A nanobody against the ribonuclease P protein component

The surface this nanobody covers combines a helix near the start of the target chain, the neighbouring strands, and a lysine-bearing stretch at the start of another helix. It offers tyrosine rings, small nonpolar side chains, exposed backbone and several positive charges. The target is the ribonuclease P protein component from Eubacteriales, part of the enzyme that trims precursor tRNA.

Target sequence: MRYRPLHHNNEFGRVYAKGKSYVDPALVLYVLKTRSKRTRVGLTATKKIGHAVQRNRARRVMKAAIDEHLDYNIGGYDLVFVARAQTPRLKSWQVSRAVARLFHKAGLPDKALAPDAPPPATRPPEGWAEGK

Starting nanobody: QVQLVESGGGLVQAGGSLRLSCAASGATFSDLDMTWFRQAPGKEREFVAAVLAIEVVTTYLPSVKGRFTISRDNAKNTVYLQMSSLKPEDTAVYYCGGKNILRSSRDRGDSYWGQGTQVTVSS

Computed backbone of the complex, before any changes:
């Protein structure tokens, strides 16, 4: 059970242009409904976030939060998560709460709310598309 | 009401350059994600470039990356597409699009489009 990464700049561009945006102080979520049975996920952490260490931390805390909340089997979505300047300065639980708020705003299923859910059986994503 | 007006299109020889402009009026421009699309005759509309309102993220169609540069000037409520090393396959009508990032996700009235500007690249 795996989601597919967004691979190409035009896929990111379509999500930005046609998807719905949800803004939180910690990060921004773009959601595009698709006809696919698989959800695809992209991450964007530009040089304006900071140095490479800060960008890598932003990606790590976002990936952990996404893995906590996203059911990879929901299908029908292209999701892009955009780091903000504060993202690498936040603690993991702060980013996790921000992802939960964004999922609630977007009406996405949040697997962290499922009662007695078994541990995730899914493998980590093959790769995360870096922001373009 | 947000209005988007493109300008800067025209006829140019291959290898040449053009700068497209898209002036916005009527809303808080700094809240808009701005995009350029293009459509050649008989083809579907194609994403070209985007510049986001938050964190100034840019992204490009792979075939134009390195040749085209999108930028925005929030003081002038304008987005630009600097096109260089133009090729005949870049011939299309170029459209400017804007979308408010602070509105509810369910309100499609926050997407805006210009009329388009023709770019023709001759060999």
């Amino acid at each position: 059970m795996r989601y597919r990464p967004l691979h190409h700049n035009n896929e990111f561009g379509r999500v930005y242009a046609k998807g719905k945006s949800y803004v939180d102080p910690a990060l921004v979520l773009y959601v595009l409904k698709t006809r696919s049975k698989r959800t695809r996920v992209g991450l964007t952490a530009t040089k304006k976030i900071g140095h490479a260490v800060q960008r890598n931390r932003a990606r790590r805390v976002m990936k952990a939060a996404i893995d906590e909340h996203l059911d990879y089997n929901i299908g029908g979505y292209d999701l892009v998560f955009v780091a903000r300047a504060q993202t690498p300065r936040l603690k993991s639980w702060q980013v996790s709460r921000a992802v939960a708020r964004l999922f609630h705003k977007a009406g996405l299923p949040d697997k962290a709310l499922a009662p007695d859910a078994p541990p995730p059986a899914t493998r980590p994503p093959e790769g995360w598309a870096e922001g373009k | 009401q947000v209005q988007l007006v493109e300008s800067g299109g025209g006829l140019v020889q291959a290898g040449g350059s053009l700068r497209l402009s898209c002036a916005a009026s009527g809303a808080t421009f700094s809240d808009l994600d701005m995009t350029w699309f293009r459509q050649a005759p008989g083809k579907e509309r194609e994403f070209v470039a985007a510049v986001l309102a938050i964190e100034v993220v840019t992204t490009y169609l792979p075939s134009v990356k390195g040749r085209f540069t999108i930028s925005r000037d929030n003081a002038k409520n304008t987005v630009y597409l600097q096109m260089s090393s133009l090729k005949p396959e870049d011939t299309a009508v170029y459209y400017c699009g804007g979308k408010n990032i602070l509105r509810s996700s369910r309100d499609r009235g926050d997407s805006y489009w210009g009329q388009g500007t023709q770019v023709t690249v001759s060999s």

The structures and binding effects described here may be plausible, but all are computed and none is measured. Residues are numbered sequentially along each chain, without an antibody numbering scheme.

At the start, the binder's CDR1 and framework lie against the target's N10, G13, A17 and Y30. CDR2 reaches from the target's Y16 across the strands to K48 and R84, while CDR3 runs along its G19, S21 and V23. Each trial makes one replacement in the binder and is compared with the parent, the best design up to that point.

1. Q: What happens when the binder goes from R to Y at position 103, in CDR3?

A: Predicted binding is stronger, and this design becomes the parent. The arginine only grazes the target's S21, and the tyrosine does the same, so the contacts do not explain the gain. Removing a positive charge near a basic target may help, though that is an inference.

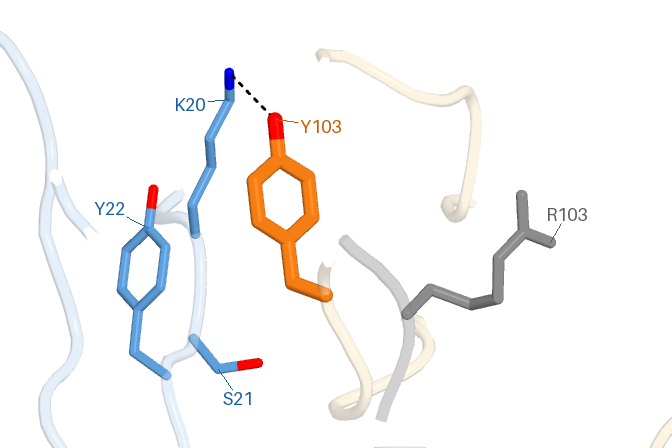
R to Y at binder position 103 beside the target's K20, S21 and Y22, with the old side chain gray, the new one orange and target residues blue. These views use one predicted model apiece and draw its polar contacts as dashes; only those that persist from model to model count as bonds in the text.

2. Q: How does Y to F at position 103 compare?

A: The replacement is predicted to be harmless but brings no gain, so the parent keeps Y103. Phenylalanine loses the faint touch on the target's S21 and makes no steady contact, while the binder's framework residue P62 comes to rest on the target's N10. The tyrosine hydroxyl appears dispensable.

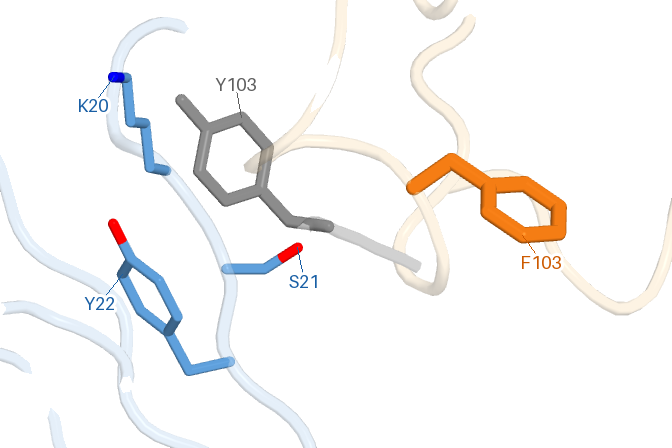
Y to F at binder position 103, with the target's K20, S21 and Y22.

3. Q: Elsewhere in CDR3, what follows from I to T at position 101?

A: The modelled interface deteriorates, and I101 stays. In the parent, its backbone hydrogen-bonds to the target's S21. Threonine has the same backbone and a similar branch, but is smaller and more polar. The variant cannot be placed on the target with confidence, so we cannot say which contacts survive.

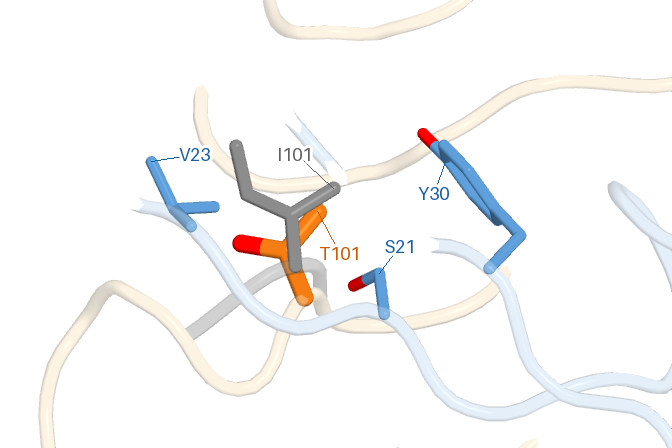
I to T at binder position 101, with the target's S21, V23 and Y30.

4. Q: And I to Q at position 101?

A: This is expected to reduce affinity, and it is set aside. Again, a parent with a backbone bond to the target's S21 gives way to a variant with no reliable placement. Glutamine is longer than threonine but also polar, which suggests that the nonpolar character of isoleucine matters.

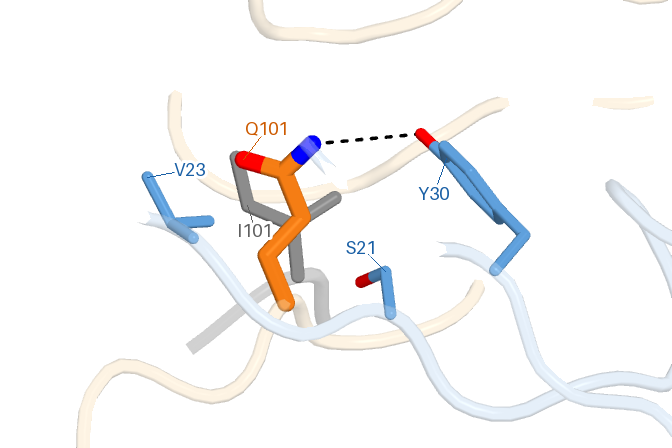
I to Q at binder position 101, with the target's S21, V23 and Y30.

5. Q: Back at position 103, what does Y to I do?

A: Predicted binding is about the same, and the parent is unchanged. The tyrosine's glancing contact with the target's S21 goes, with nothing steady in its place. Tyrosine, phenylalanine and isoleucine all fare alike, so the earlier gain may owe more to losing arginine than to adding a ring.

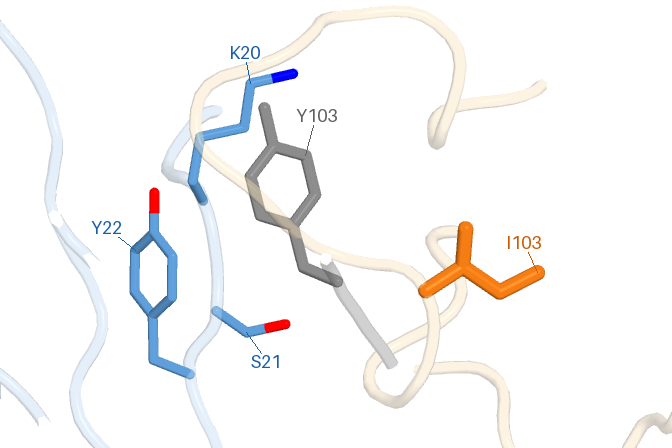
Y to I at binder position 103, with the target's K20, S21 and Y22.

6. Q: In CDR2, what comes of L to Y at position 52?

A: The modelled interface deteriorates sharply, so L52 is retained. The leucine nestles against the target's Y16 and Y30, whereas the variant has no dependable binding position. A compact aliphatic side chain suits those two rings, and a longer, rigid one with a polar tip probably lacks room.

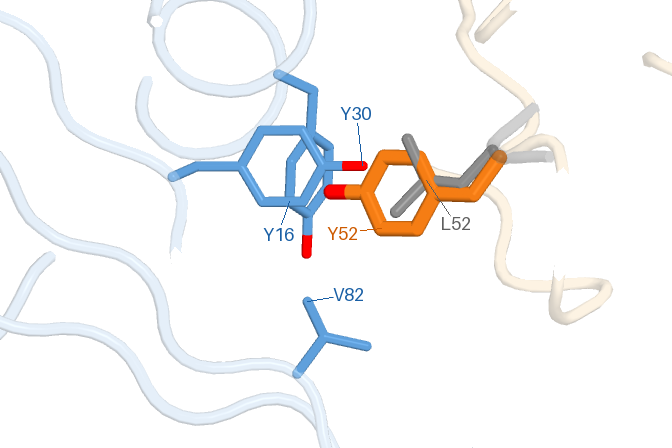
L to Y at binder position 52, with the variant laid onto the parent's pose and the target's Y16, Y30 and V82 drawn.

7. Q: Further along CDR2, how does E to L at position 55 fare?

A: It is predicted to be very harmful and is dropped. In the parent, the glutamate lies against the target's R84 and forms a salt bridge with it. Leucine offers nonpolar bulk but cannot pair with a charge, a likely reason why the variant's placement is uncertain.

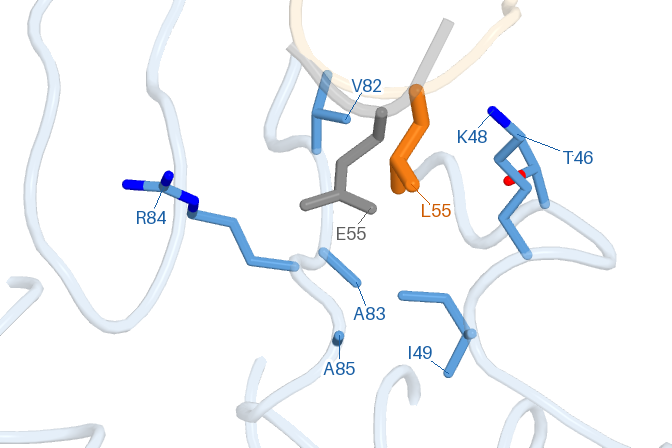
E to L at binder position 55, with the target's T46, K48, I49, V82, A83, R84 and A85.

8. Q: What is the effect of I to G at position 101?

A: Predicted binding is much weaker, and isoleucine remains. Glycine could in principle keep the backbone bond to the target's S21, yet no trustworthy arrangement emerges. It removes the side chain and frees the backbone. With threonine and glutamine also losing ground, a bulky nonpolar residue seems to help hold this part of CDR3 in place.

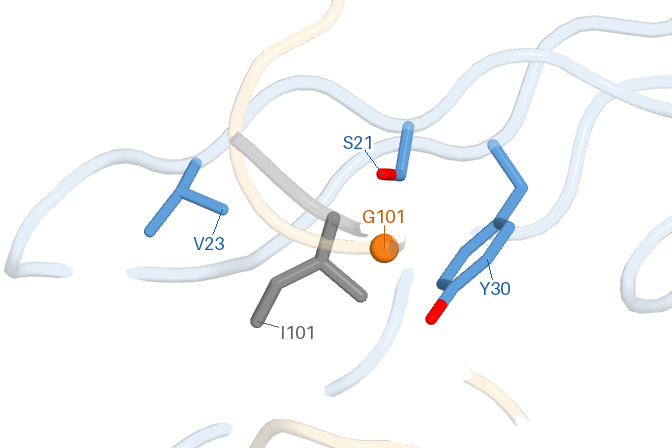
I to G at binder position 101, with the target's S21, V23 and Y30.

9. Q: Later in CDR3, what about D to E at position 107?

A: The modelled interface is essentially unchanged in quality, and D107 stays. The aspartate just brushes the target's K20, and the glutamate finds no lasting partner. A longer acid near a lysine does not guarantee a salt bridge.

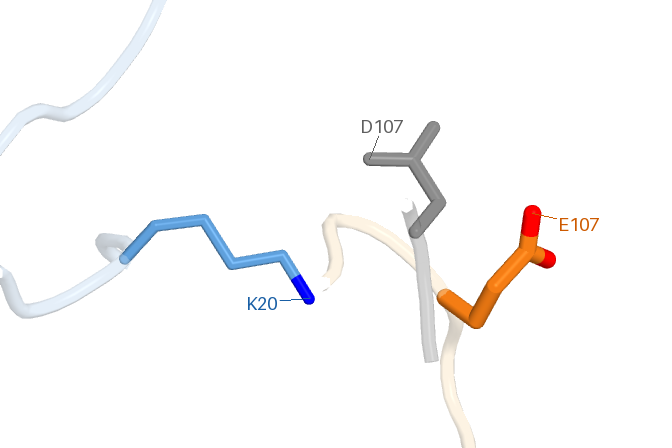
D to E at binder position 107, with the target's K20.

10. Q: At the end of CDR2, what results from T to R at position 59?

A: The replacement is expected to reduce affinity greatly and is not kept. The threonine hydrogen-bonds to the backbone of the target's N9 and sits against Y16; with arginine, the complex is not confidently modelled. A long, charged side chain probably fits poorly where a short one lies so close to the helix.

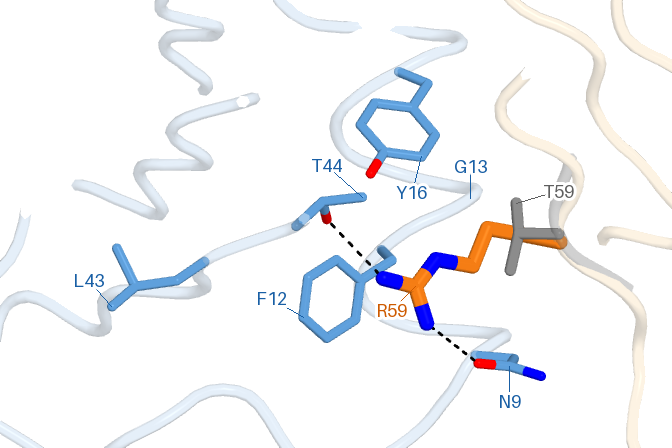
T to R at binder position 59, with the target's N9, F12, G13, Y16, L43 and T44.

11. Q: Near the start of CDR3, where does K to M at position 99 lead?

A: Predicted binding becomes far weaker, so the parent keeps K99. The lysine donates hydrogen bonds to the backbone of the target's Y16 and G19 and rests on A17. Methionine has similar reach but no amino group, and the variant settles on no clear position. Backbone carbonyls at the end of a helix make good partners for a positive charge, which may be why lysine suits this spot even on a basic target.

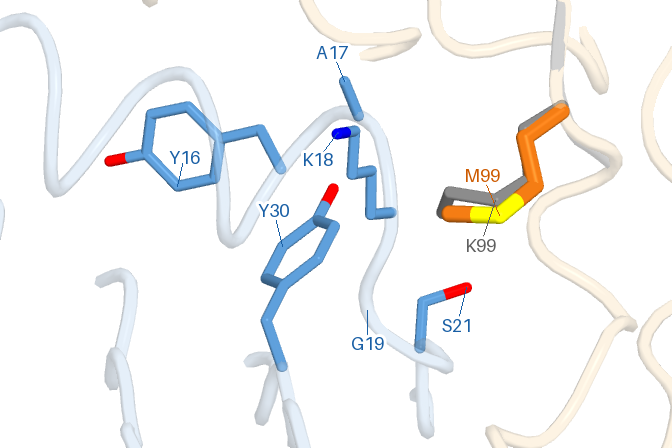
K to M at binder position 99, with the variant laid onto the parent's pose and the target's Y16, A17, K18, G19, S21 and Y30 drawn.

12. Q: Returning to CDR2, what do we get from E to D at position 55?

A: The modelled interface deteriorates badly, and E55 stays. Aspartate keeps the charge that pairs with the target's R84 but is one carbon shorter, and the variant has no reliable placement. Taken with the leucine result, this suggests that the parent's arrangement needs both the charge and the reach of glutamate.

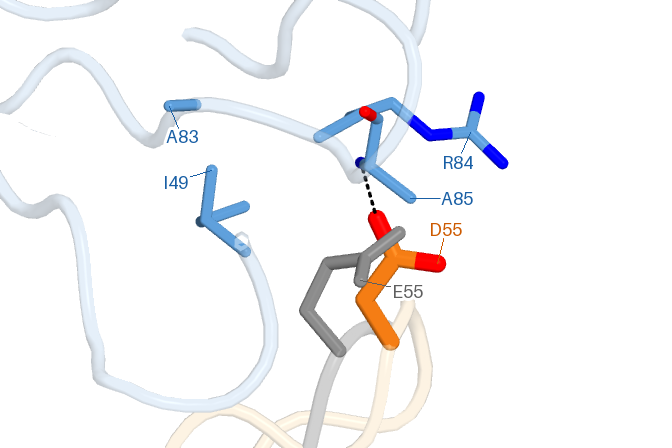
E to D at binder position 55, with the target's I49, A83, R84 and A85.

13. Q: How does the design respond to V to S at position 57, in CDR2?

A: This is predicted to be strongly harmful and is discarded. The valine fits against the target's Y16, T44 and T46, while the serine variant cannot be positioned with confidence. Serine offers less nonpolar surface and allows more backbone freedom, and either could be responsible.

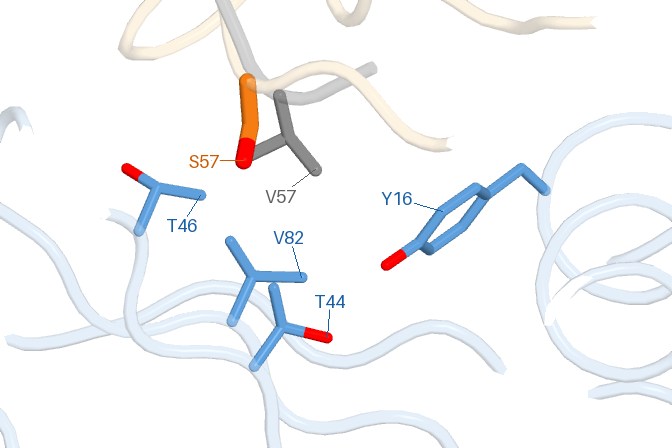
V to S at binder position 57, with the target's Y16, T44, T46 and V82.

14. Q: And V to P at position 57?

A: Predicted binding is much stronger, and this becomes the parent. Proline gives up the valine's packing on the target's Y16, T44 and T46 and only skims T44 and K47, but the whole binder shifts. Its E55 now makes a backbone hydrogen bond to the target's T46 and a backbone-to-backbone bond with K47. The binder's F47 leaves the target's N10 and gains A17, and its I54 leaves the target's V23 and R84. Proline's ring may fix CDR2 in a shape that favors the new bonds, which a flexible serine would not do.

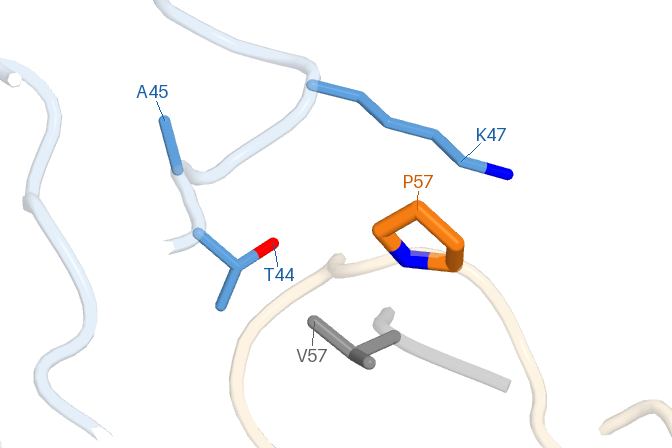
V to P at binder position 57, with the old binder laid onto the new pose and the target's T44, A45 and K47 drawn.

15. Q: In CDR1, what does T to Y at position 35 bring?

A: The replacement is expected to enhance affinity and is kept. The threonine hardly reaches the target's A17. Tyrosine lies against both Y16 and A17 and hydrogen-bonds to the backbone of Y16. Its ring appears to fill spare room beside the helix while bringing a hydroxyl within bonding distance.

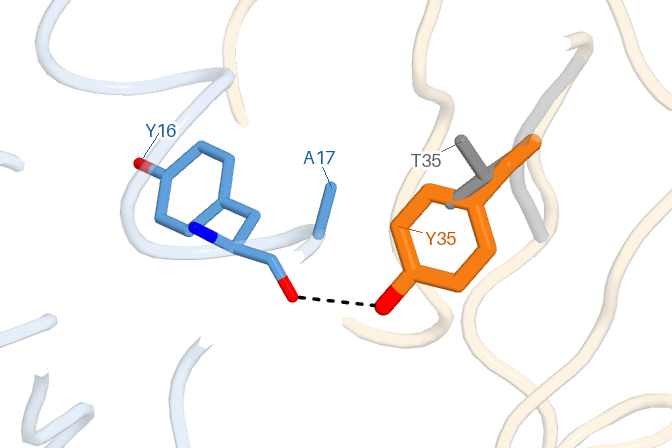
T to Y at binder position 35, with the target's Y16 and A17.

The best design carries Y103, P57 and Y35. Its modelled interface is confident, and its predicted binding is much stronger than that of the starting nanobody.

Final nanobody: QVQLVESGGGLVQAGGSLRLSCAASGATFSDLDMYWFRQAPGKEREFVAAVLAIEVPTTYLPSVKGRFTISRDNAKNTVYLQMSSLKPEDTAVYYCGGKNILYSSRDRGDSYWGQGTQVTVSS

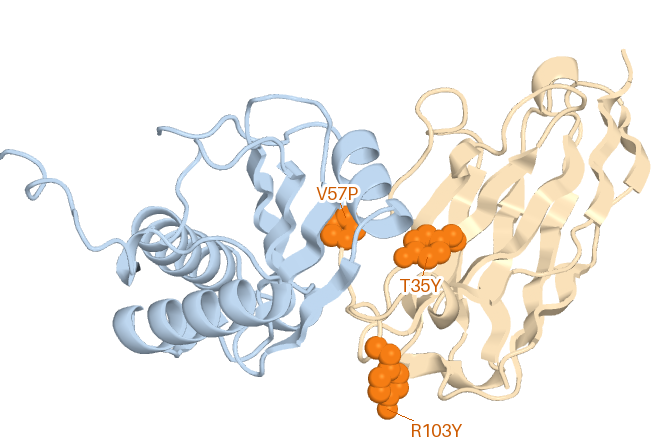
The whole final complex, with the target pale blue, the binder pale orange and the side chains that differ from the start as orange spheres.

So what does this target want from a binder? The predictions favor close cover of its Y16, A17 and Y30. That means a compact nonpolar L52 against the two rings, a longer Y35 reaching the helix, a short T59 alongside it, and K99 bonding to the backbone where the helix ends. The binder's D33, which bonds to the target's Y30, and its F37 and F47, which rest on A17, complete this patch but are untested.

On the flanks, the predictions favor a rigid P57, with the CDR2 backbone bonded to the target's T46 and K47, and a bulky nonpolar I101, which bonds to the target's S21 and in the final design leans on V23. Glutamate is preferred at position 55, although its alternatives are tested only before the shift, and its salt bridge to the target's R84 is not among the final contacts. Position 103 accepts any of the uncharged residues tried, and position 107 takes either acid.

In the binder, the predictions argue against tyrosine at 52, leucine or aspartate at 55, serine at 57, arginine at 59 or 103, losing the amino group at 99, and a polar residue or glycine at 101.